# Nanobody mutations at the interface with a bacterial XRE family regulator

## The starting design and its pose

The starting design was a 124-residue nanobody (VHH) set against a largely helical surface of a bacterial XRE family transcriptional regulator. All structures and binding outcomes described here were computed, and none came from an assay.

Target sequence, possibly one domain of the protein: MSKPNPIPIRLKEARKRANMTQKELGIRIGMDQSSASSRMNHYEKDRHTPDVQTLQRMADELGVPLNYFFCENTESAELACLISRLSTEEKQKLIEQLNK

Starting nanobody: QVQLQESGGGLVQPGGSLRLSCAASGFTYDNYRDSWVRQAPGEGREWVSDINVKYGTTFYADSVKGRFTIARDNVKNTLYLLMDSLKSDDTAVYYCARSFGAGFVKANYGPAHWGQGTQVTVSS

Backbone model:
């Protein structure tokens, strides 16, 4: 089985949870109103891959960490979100716990 | 212990103006989104506006666009909602909320911190 690009799936997933249209998200990250819908659709259809800066803007808007877009499965994506919400101290404790 | 406290509500005549404030304290993280939400008697919550702190961009519900302005004073860690041209339909309890992304509050998805609310009443 090929390794599909996870970005389109993660992007659509996070956008739908936020109840945003492709146009709305595009506008929120600074795309022109006349092209936002088509550019966002190309990302979700895997016709173009967003650059890192664009992914970061989408991440900031959608409330997910940047690495969320690279998670190959749902469990890893959810873990990335949960971990990103921890304080530095909480992350350190988790690291210690998992290294036992 | 995180806190959000709204203030500035009151009774105002149609066409009048109010400025709501929301003071934030106790938060230990710096990547957040601030929002205003309102709830009229007997109705569900209605998202009003949010601001992307990182980019300074603002977004509004169609029902308030052109009349309300969201702003943030980063030094005071205070969120504002400037309300002009108030109508009776704007009568509601107004809440501020802080979360990691717009969808958390606007779509009622994911965790958010909420203030206790401030009453705005618009009546002739």

Residues were numbered sequentially along each chain, without an antibody scheme. In the binder's CDR1, Arg33 formed a salt bridge with target Glu61. In CDR2, Asp50 and Lys54 formed salt bridges with target Arg28 and Asp60, respectively, and Asn52 hydrogen-bonded to target Glu61. Binder Tyr55 lay against target Arg57, and binder Phe59 against target Arg28.

CDR3 spanned the target's Arg17 to Asn19 segment, Glu24, Glu61, Gly63 and Arg85. Its contacts included a backbone hydrogen bond between binder Ala102 and target Glu61, and a salt bridge between binder Lys106 and target Glu24.

## CDR3 aromatics and the CDR1 contact

The first design carried F104P, replacing a CDR3 ring that rested on target Gly63 and Arg85. The mutation was predicted to be neutral, and the start remained the working design. The pose shifted, leaving Pro104 in marginal contact with target Ala18, Met20 and Arg28. Binder Lys106 lost its salt bridge, but new contacts may have compensated, including a backbone hydrogen bond between binder Asn108 and target Arg17.

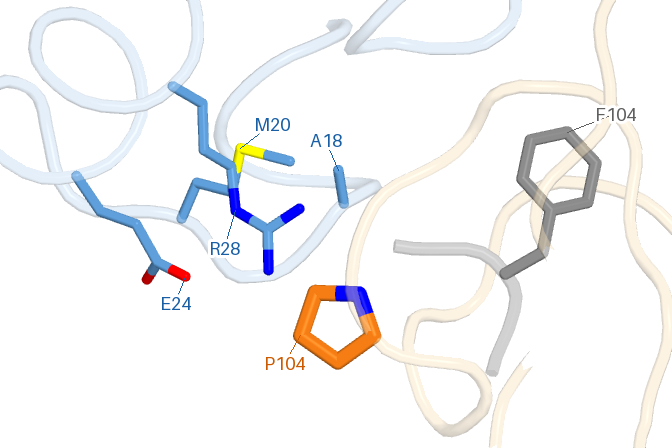
F104P near target Ala18, Met20, Glu24 and Arg28, with the old binder laid onto the new pose (old side chain gray, new one orange, target residues blue). Dashes in these pictures mark polar contacts in a single prediction; the text follows the consensus of the predictions, so the two can differ.

R33H exchanged the CDR1 arginine that paired with target Glu61 for histidine. The modelled interaction got stronger, and this became the working design. His33 packed against Glu61, and binder Tyr55 gained contact with target Asp60. A compact polar ring may have fitted here better than a long, flexible side chain, even at the cost of a salt bridge.

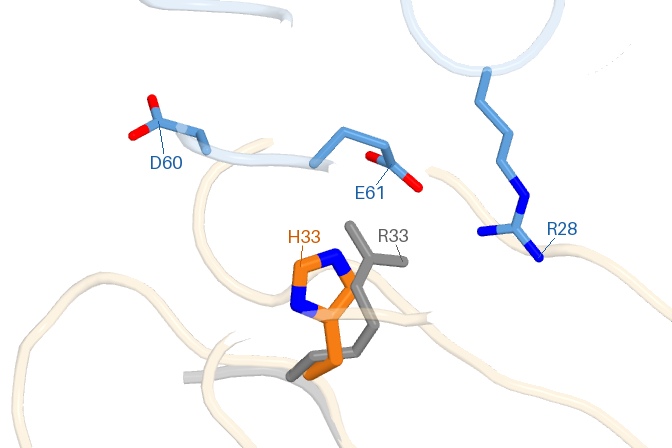
R33H with target Arg28, Asp60 and Glu61.

Y109W enlarged a CDR3 aromatic that lay against target Arg17 and Ala18. Predicted binding was essentially unchanged, so tyrosine stayed. Trp109 packed only on Arg17, suggesting that the larger ring found no useful extra surface.

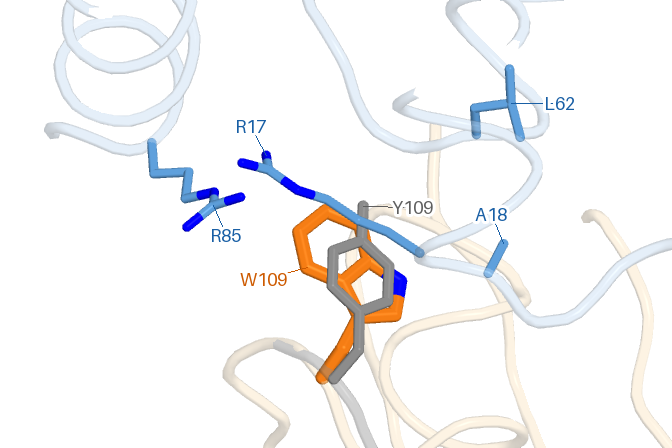
Y109W with target Arg17, Ala18, Leu62 and Arg85.

## CDR2 beside target Arg57 and Asp60

Y55D replaced a tyrosine that packed against target Arg57 and Asp60 and hydrogen-bonded to the latter. It was predicted to weaken binding and was not kept. Asp55 made no stable contact with the target, probably because it was too short to replace the ring and shared the negative charge of Asp60.

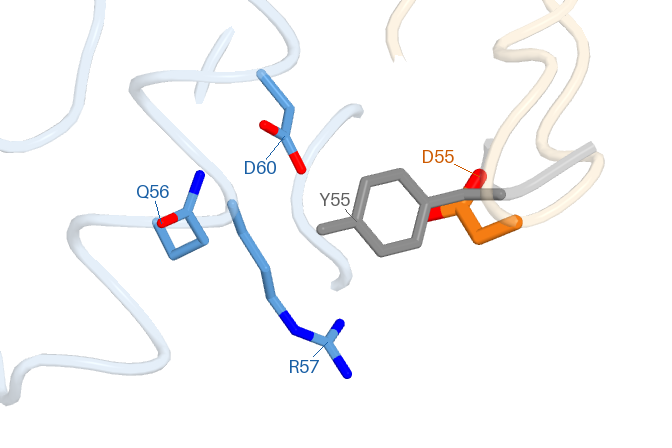
Y55D with target Gln56, Arg57 and Asp60.

Y55R put a positive charge in place of the same tyrosine. The modelled interaction was weaker than in the working design. Arg55 formed a salt bridge with target Asp60, but binder Asn31 lost its packing on that residue. Together, the two variants suggested that tyrosine's ring and hydroxyl were worth more here than either charge.

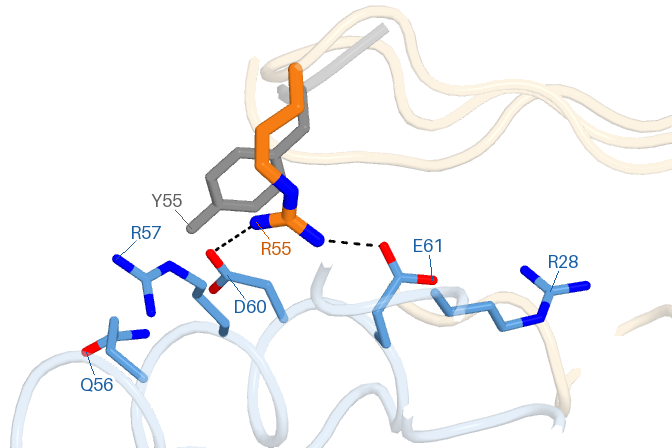
Y55R with target Arg28, Gln56, Arg57, Asp60 and Glu61.

## The CDR3 loop and the surface around target Arg28

G103P placed proline at a CDR3 glycine that only grazed target Ala18 and Met20. The mutation was predicted to be deleterious. Pro103 had no steady contact, and the pose moved. Despite new contacts elsewhere, binder Phe104 left target Gly63 and Arg85, and binder Lys106 lost its salt bridge. Proline may have excluded a loop shape that glycine allowed.

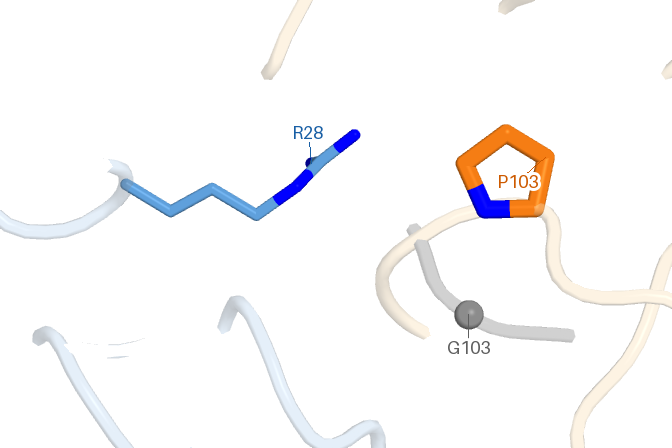
G103P near target Arg28, with the old binder laid onto the new pose.

F100Y added a hydroxyl to the CDR3 ring lying against target Arg85. This was predicted to be neutral and was not carried forward. Tyr100 kept the same packing, and its hydroxyl apparently added little.

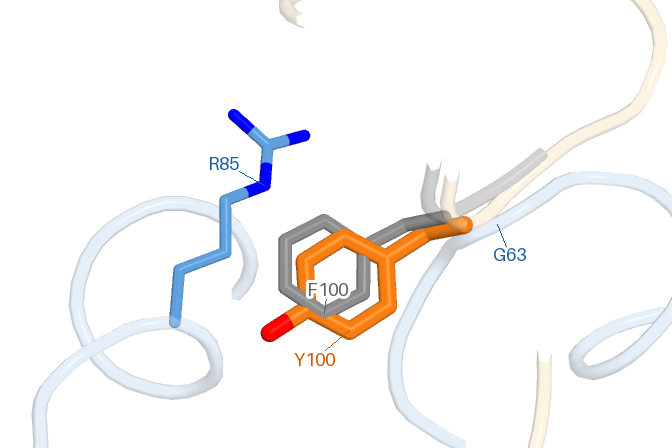
F100Y with target Gly63 and Arg85.

In CDR2, D50Y replaced the aspartate that formed a salt bridge with target Arg28. It was predicted to weaken binding greatly. No reliable pose emerged, so the contacts of Tyr50 could not be described. Loss of the charge pair, the added bulk or both could have been responsible.

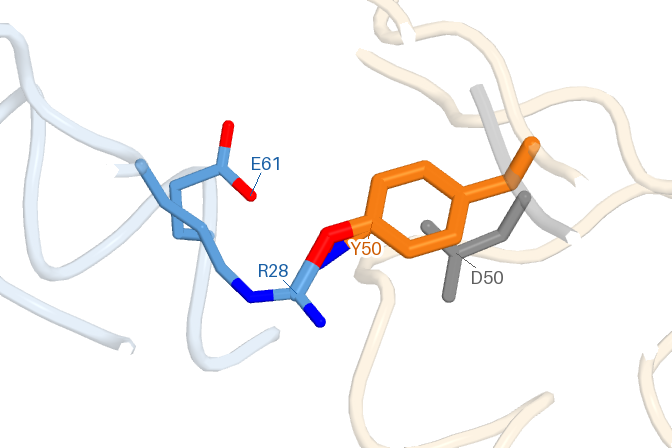
D50Y with target Arg28 and Glu61.

G101K introduced a long, charged side chain at a CDR3 glycine in light contact with target Glu61, Leu62 and Gly63. The modelled interaction became far weaker. Lys101 merely brushed those residues and target Arg17 and Ala18, while binder Phe104 lost its packing on target Gly63 and Arg85. Lysine probably did not fit without rearranging the loop.

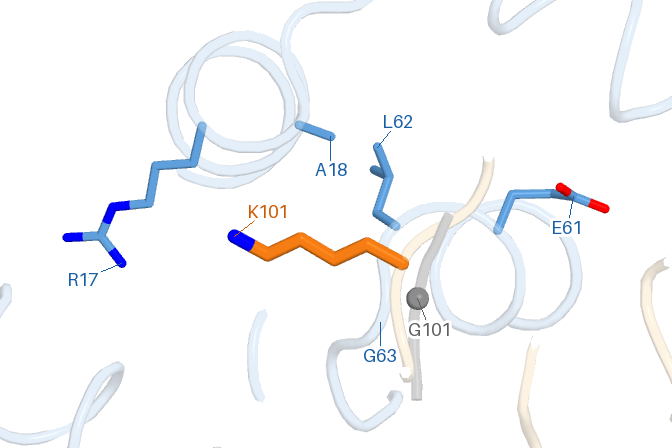
G101K with target Arg17, Ala18, Glu61, Leu62 and Gly63.

T57P altered a CDR2 threonine on the fringe of target Arg28, Arg57 and Glu61. Binding was predicted to weaken, and threonine was retained. Pro57 kept only a faint contact with Arg28. The contacts did not explain the result, although proline may have strained the local backbone.

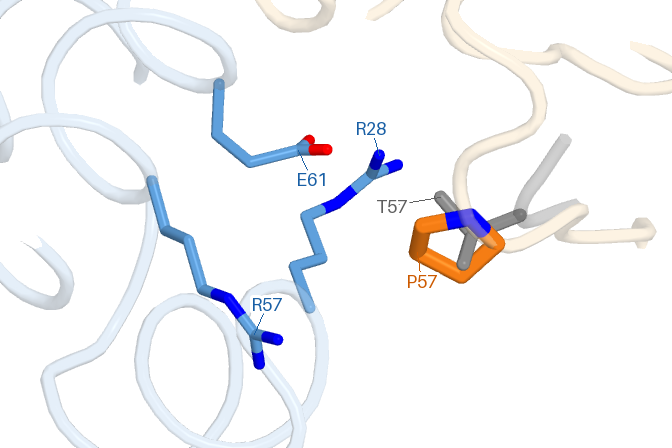
T57P with target Arg28, Arg57 and Glu61.

## CDR3 beside target Gly63 and Arg85

F104L substituted a smaller hydrophobic side chain for the ring on target Gly63 and Arg85. It was predicted to be deleterious. Leu104 reached Gly63 but not Arg85, and binder Tyr55 lost its packing and hydrogen bond with target Asp60. New contacts elsewhere in CDR3 apparently did not offset these losses.

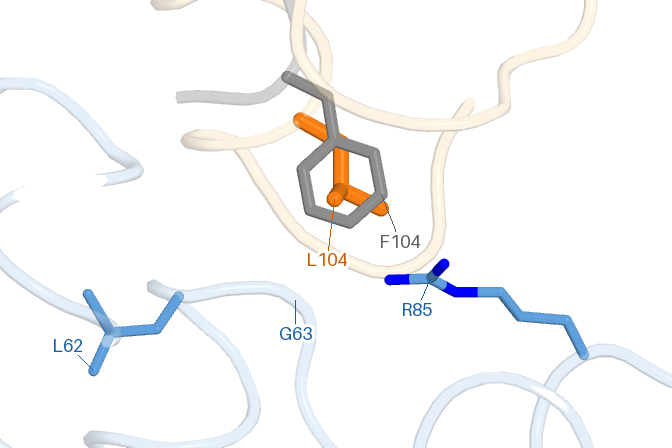
F104L with target Leu62, Gly63 and Arg85.

F100L made the same exchange at the other phenylalanine resting on target Arg85. This mutation was predicted to strengthen binding and joined R33H in the working design. Leu100 touched target Asp60, Gly63 and Arg85 only lightly, while binder Pro111 now packed against Arg85. The benefit may have been indirect, with a side chain smaller than phenylalanine or tyrosine letting the loop settle differently.

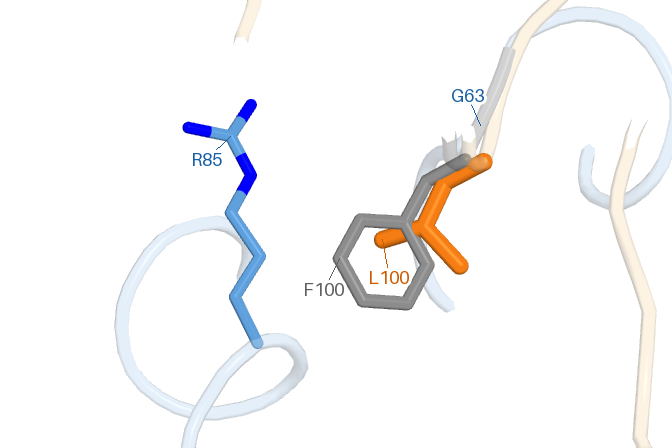
F100L with target Gly63 and Arg85.

## Around target Glu61 and the Arg17 to Met20 segment

H33Y replaced the CDR1 histidine, which in the working design both packed against and hydrogen-bonded to target Glu61. The modelled interaction weakened, so histidine stayed. Tyr33 kept both contacts and added a hydrogen bond to target Arg28, which binder Ala102 also came to touch. These gains did not account for the outcome, though tyrosine, like arginine, may have been too large for the position.

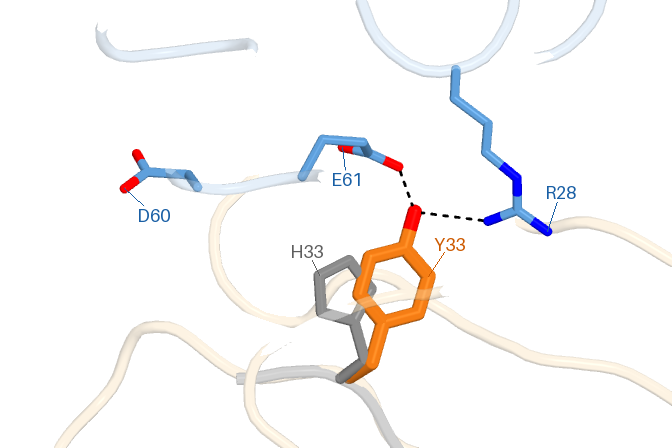
H33Y with target Arg28, Asp60 and Glu61.

Y109R swapped the ring lying on target Arg17 for a positively charged side chain. The change was predicted to be neutral and was not adopted. Arg109 only skimmed target Lys16 and Arg17. Taken with the tryptophan variant, this suggested that little depended on the side chain here.

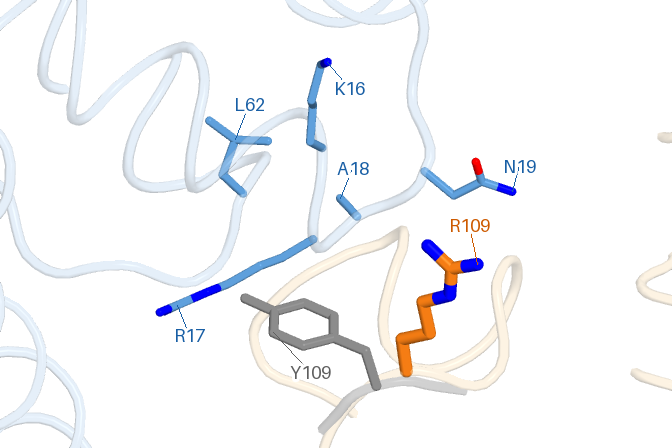
Y109R with target Lys16, Arg17, Ala18, Asn19 and Leu62.

G103E added an acidic side chain at the glycine bordering target Ala18 and Met20. It was predicted to weaken binding. Glu103 packed against both residues but brought its negative charge close to target Glu24, which lost its salt bridge with binder Lys106. Binder Phe104 and Ala107 also lost packing on target Arg85 and Ala18, respectively. Repulsion probably contributed, and the proline result suggested that glycine's flexibility mattered too.

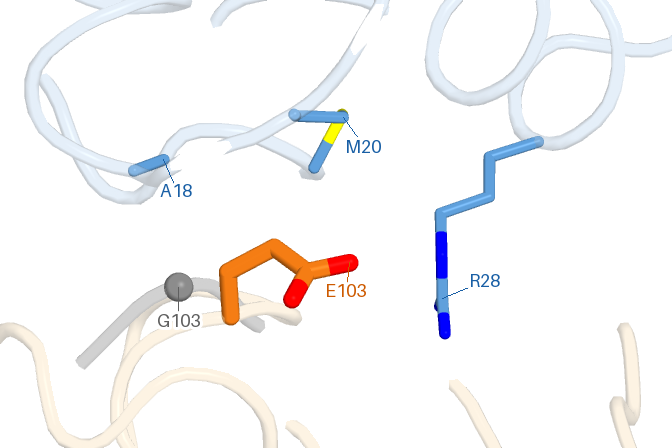
G103E with target Ala18, Met20 and Arg28.

G101S placed a small polar side chain at the glycine that lightly touched target Glu61, Leu62 and Gly63. The mutation was predicted to be beneficial and entered the working design. Ser101 hydrogen-bonded to the Glu61 backbone and packed against Leu62. Binder Gly103 gained a backbone hydrogen bond to target Asn19, and binder Lys54 and Leu100 packed on target Asp60 and Arg85, respectively. These gains apparently outweighed the loss of binder Ala102's backbone bond and of binder Phe104's contacts with target Gly63 and Arg85.

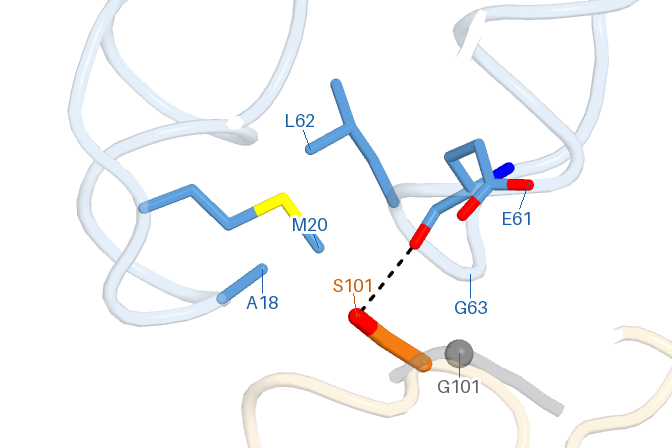
G101S with target Ala18, Met20, Glu61, Leu62 and Gly63.

S101Y exchanged that serine, in contact with target Glu61 and Leu62, for a much larger hydroxyl-bearing residue. The modelled interaction became much weaker, and serine was retained. Tyr101 packed against target Ala18 and Leu62 but lacked serine's hydrogen bond. Binder Ala102 regained its backbone bond, while binder Gly103 lost its bond to target Asn19. As with lysine, the likely problem was bulk in a confined space.

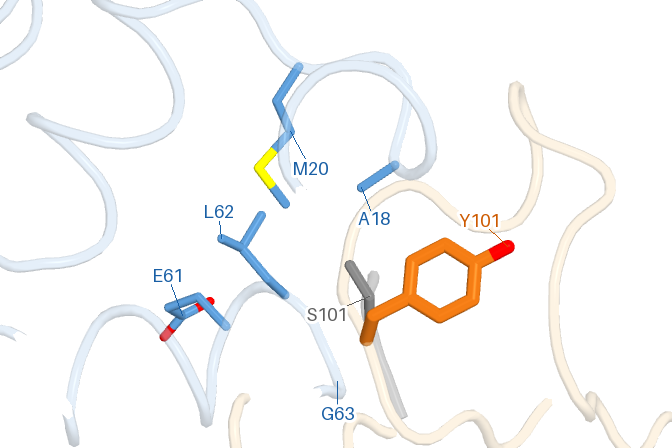
S101Y with target Ala18, Met20, Glu61, Leu62 and Gly63.

## The interface as a whole

The best design of the series combined R33H, F100L and G101S, and was predicted to bind far more strongly than the start, with a confidently modelled interface.

Final nanobody: QVQLQESGGGLVQPGGSLRLSCAASGFTYDNYHDSWVRQAPGEGREWVSDINVKYGTTFYADSVKGRFTIARDNVKNTLYLLMDSLKSDDTAVYYCARSLSAGFVKANYGPAHWGQGTQVTVSS

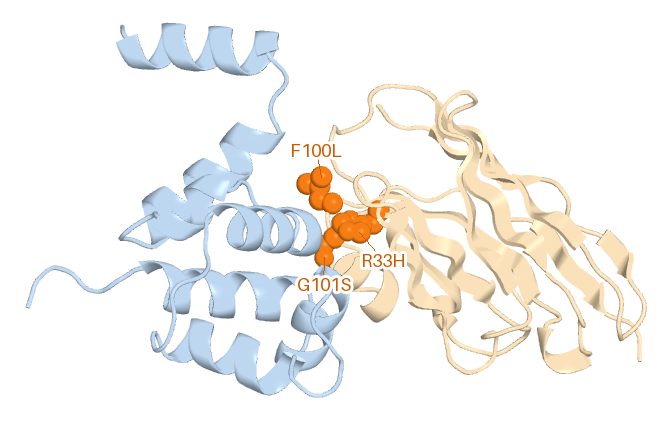
The final complex, with the target pale blue, the binder pale orange and the side chains that differ from the start as orange spheres.

The predictions favored a binder that met the target's charged helical surface with closely fitting CDR1 and CDR2 partners. Target Arg28 took the acidic Asp50 and the ring of Phe59, while target Glu61 took hydrogen bonds from the compact His33 and Asn52. Target Asp60 was engaged by binder Asn31, the basic Lys54 and Tyr55, whose ring also covered target Arg57.

In CDR3, the predictions favored leucine over an aromatic at position 100, beside target Arg85, and a small hydrogen-bonding serine at 101, against the target backbone. They also favored glycine at 103 and phenylalanine over leucine at 104, where the ring finally rested on target Ala18. Binder Lys106 paired with target Glu24, and position 109 tolerated both tryptophan and arginine. The changes to avoid were, above all, bulk at 101 and tyrosine in place of Asp50, followed by charged replacements for Tyr55, larger side chains at 33, proline at 57 or 103, and an acidic residue at 103 near target Glu24.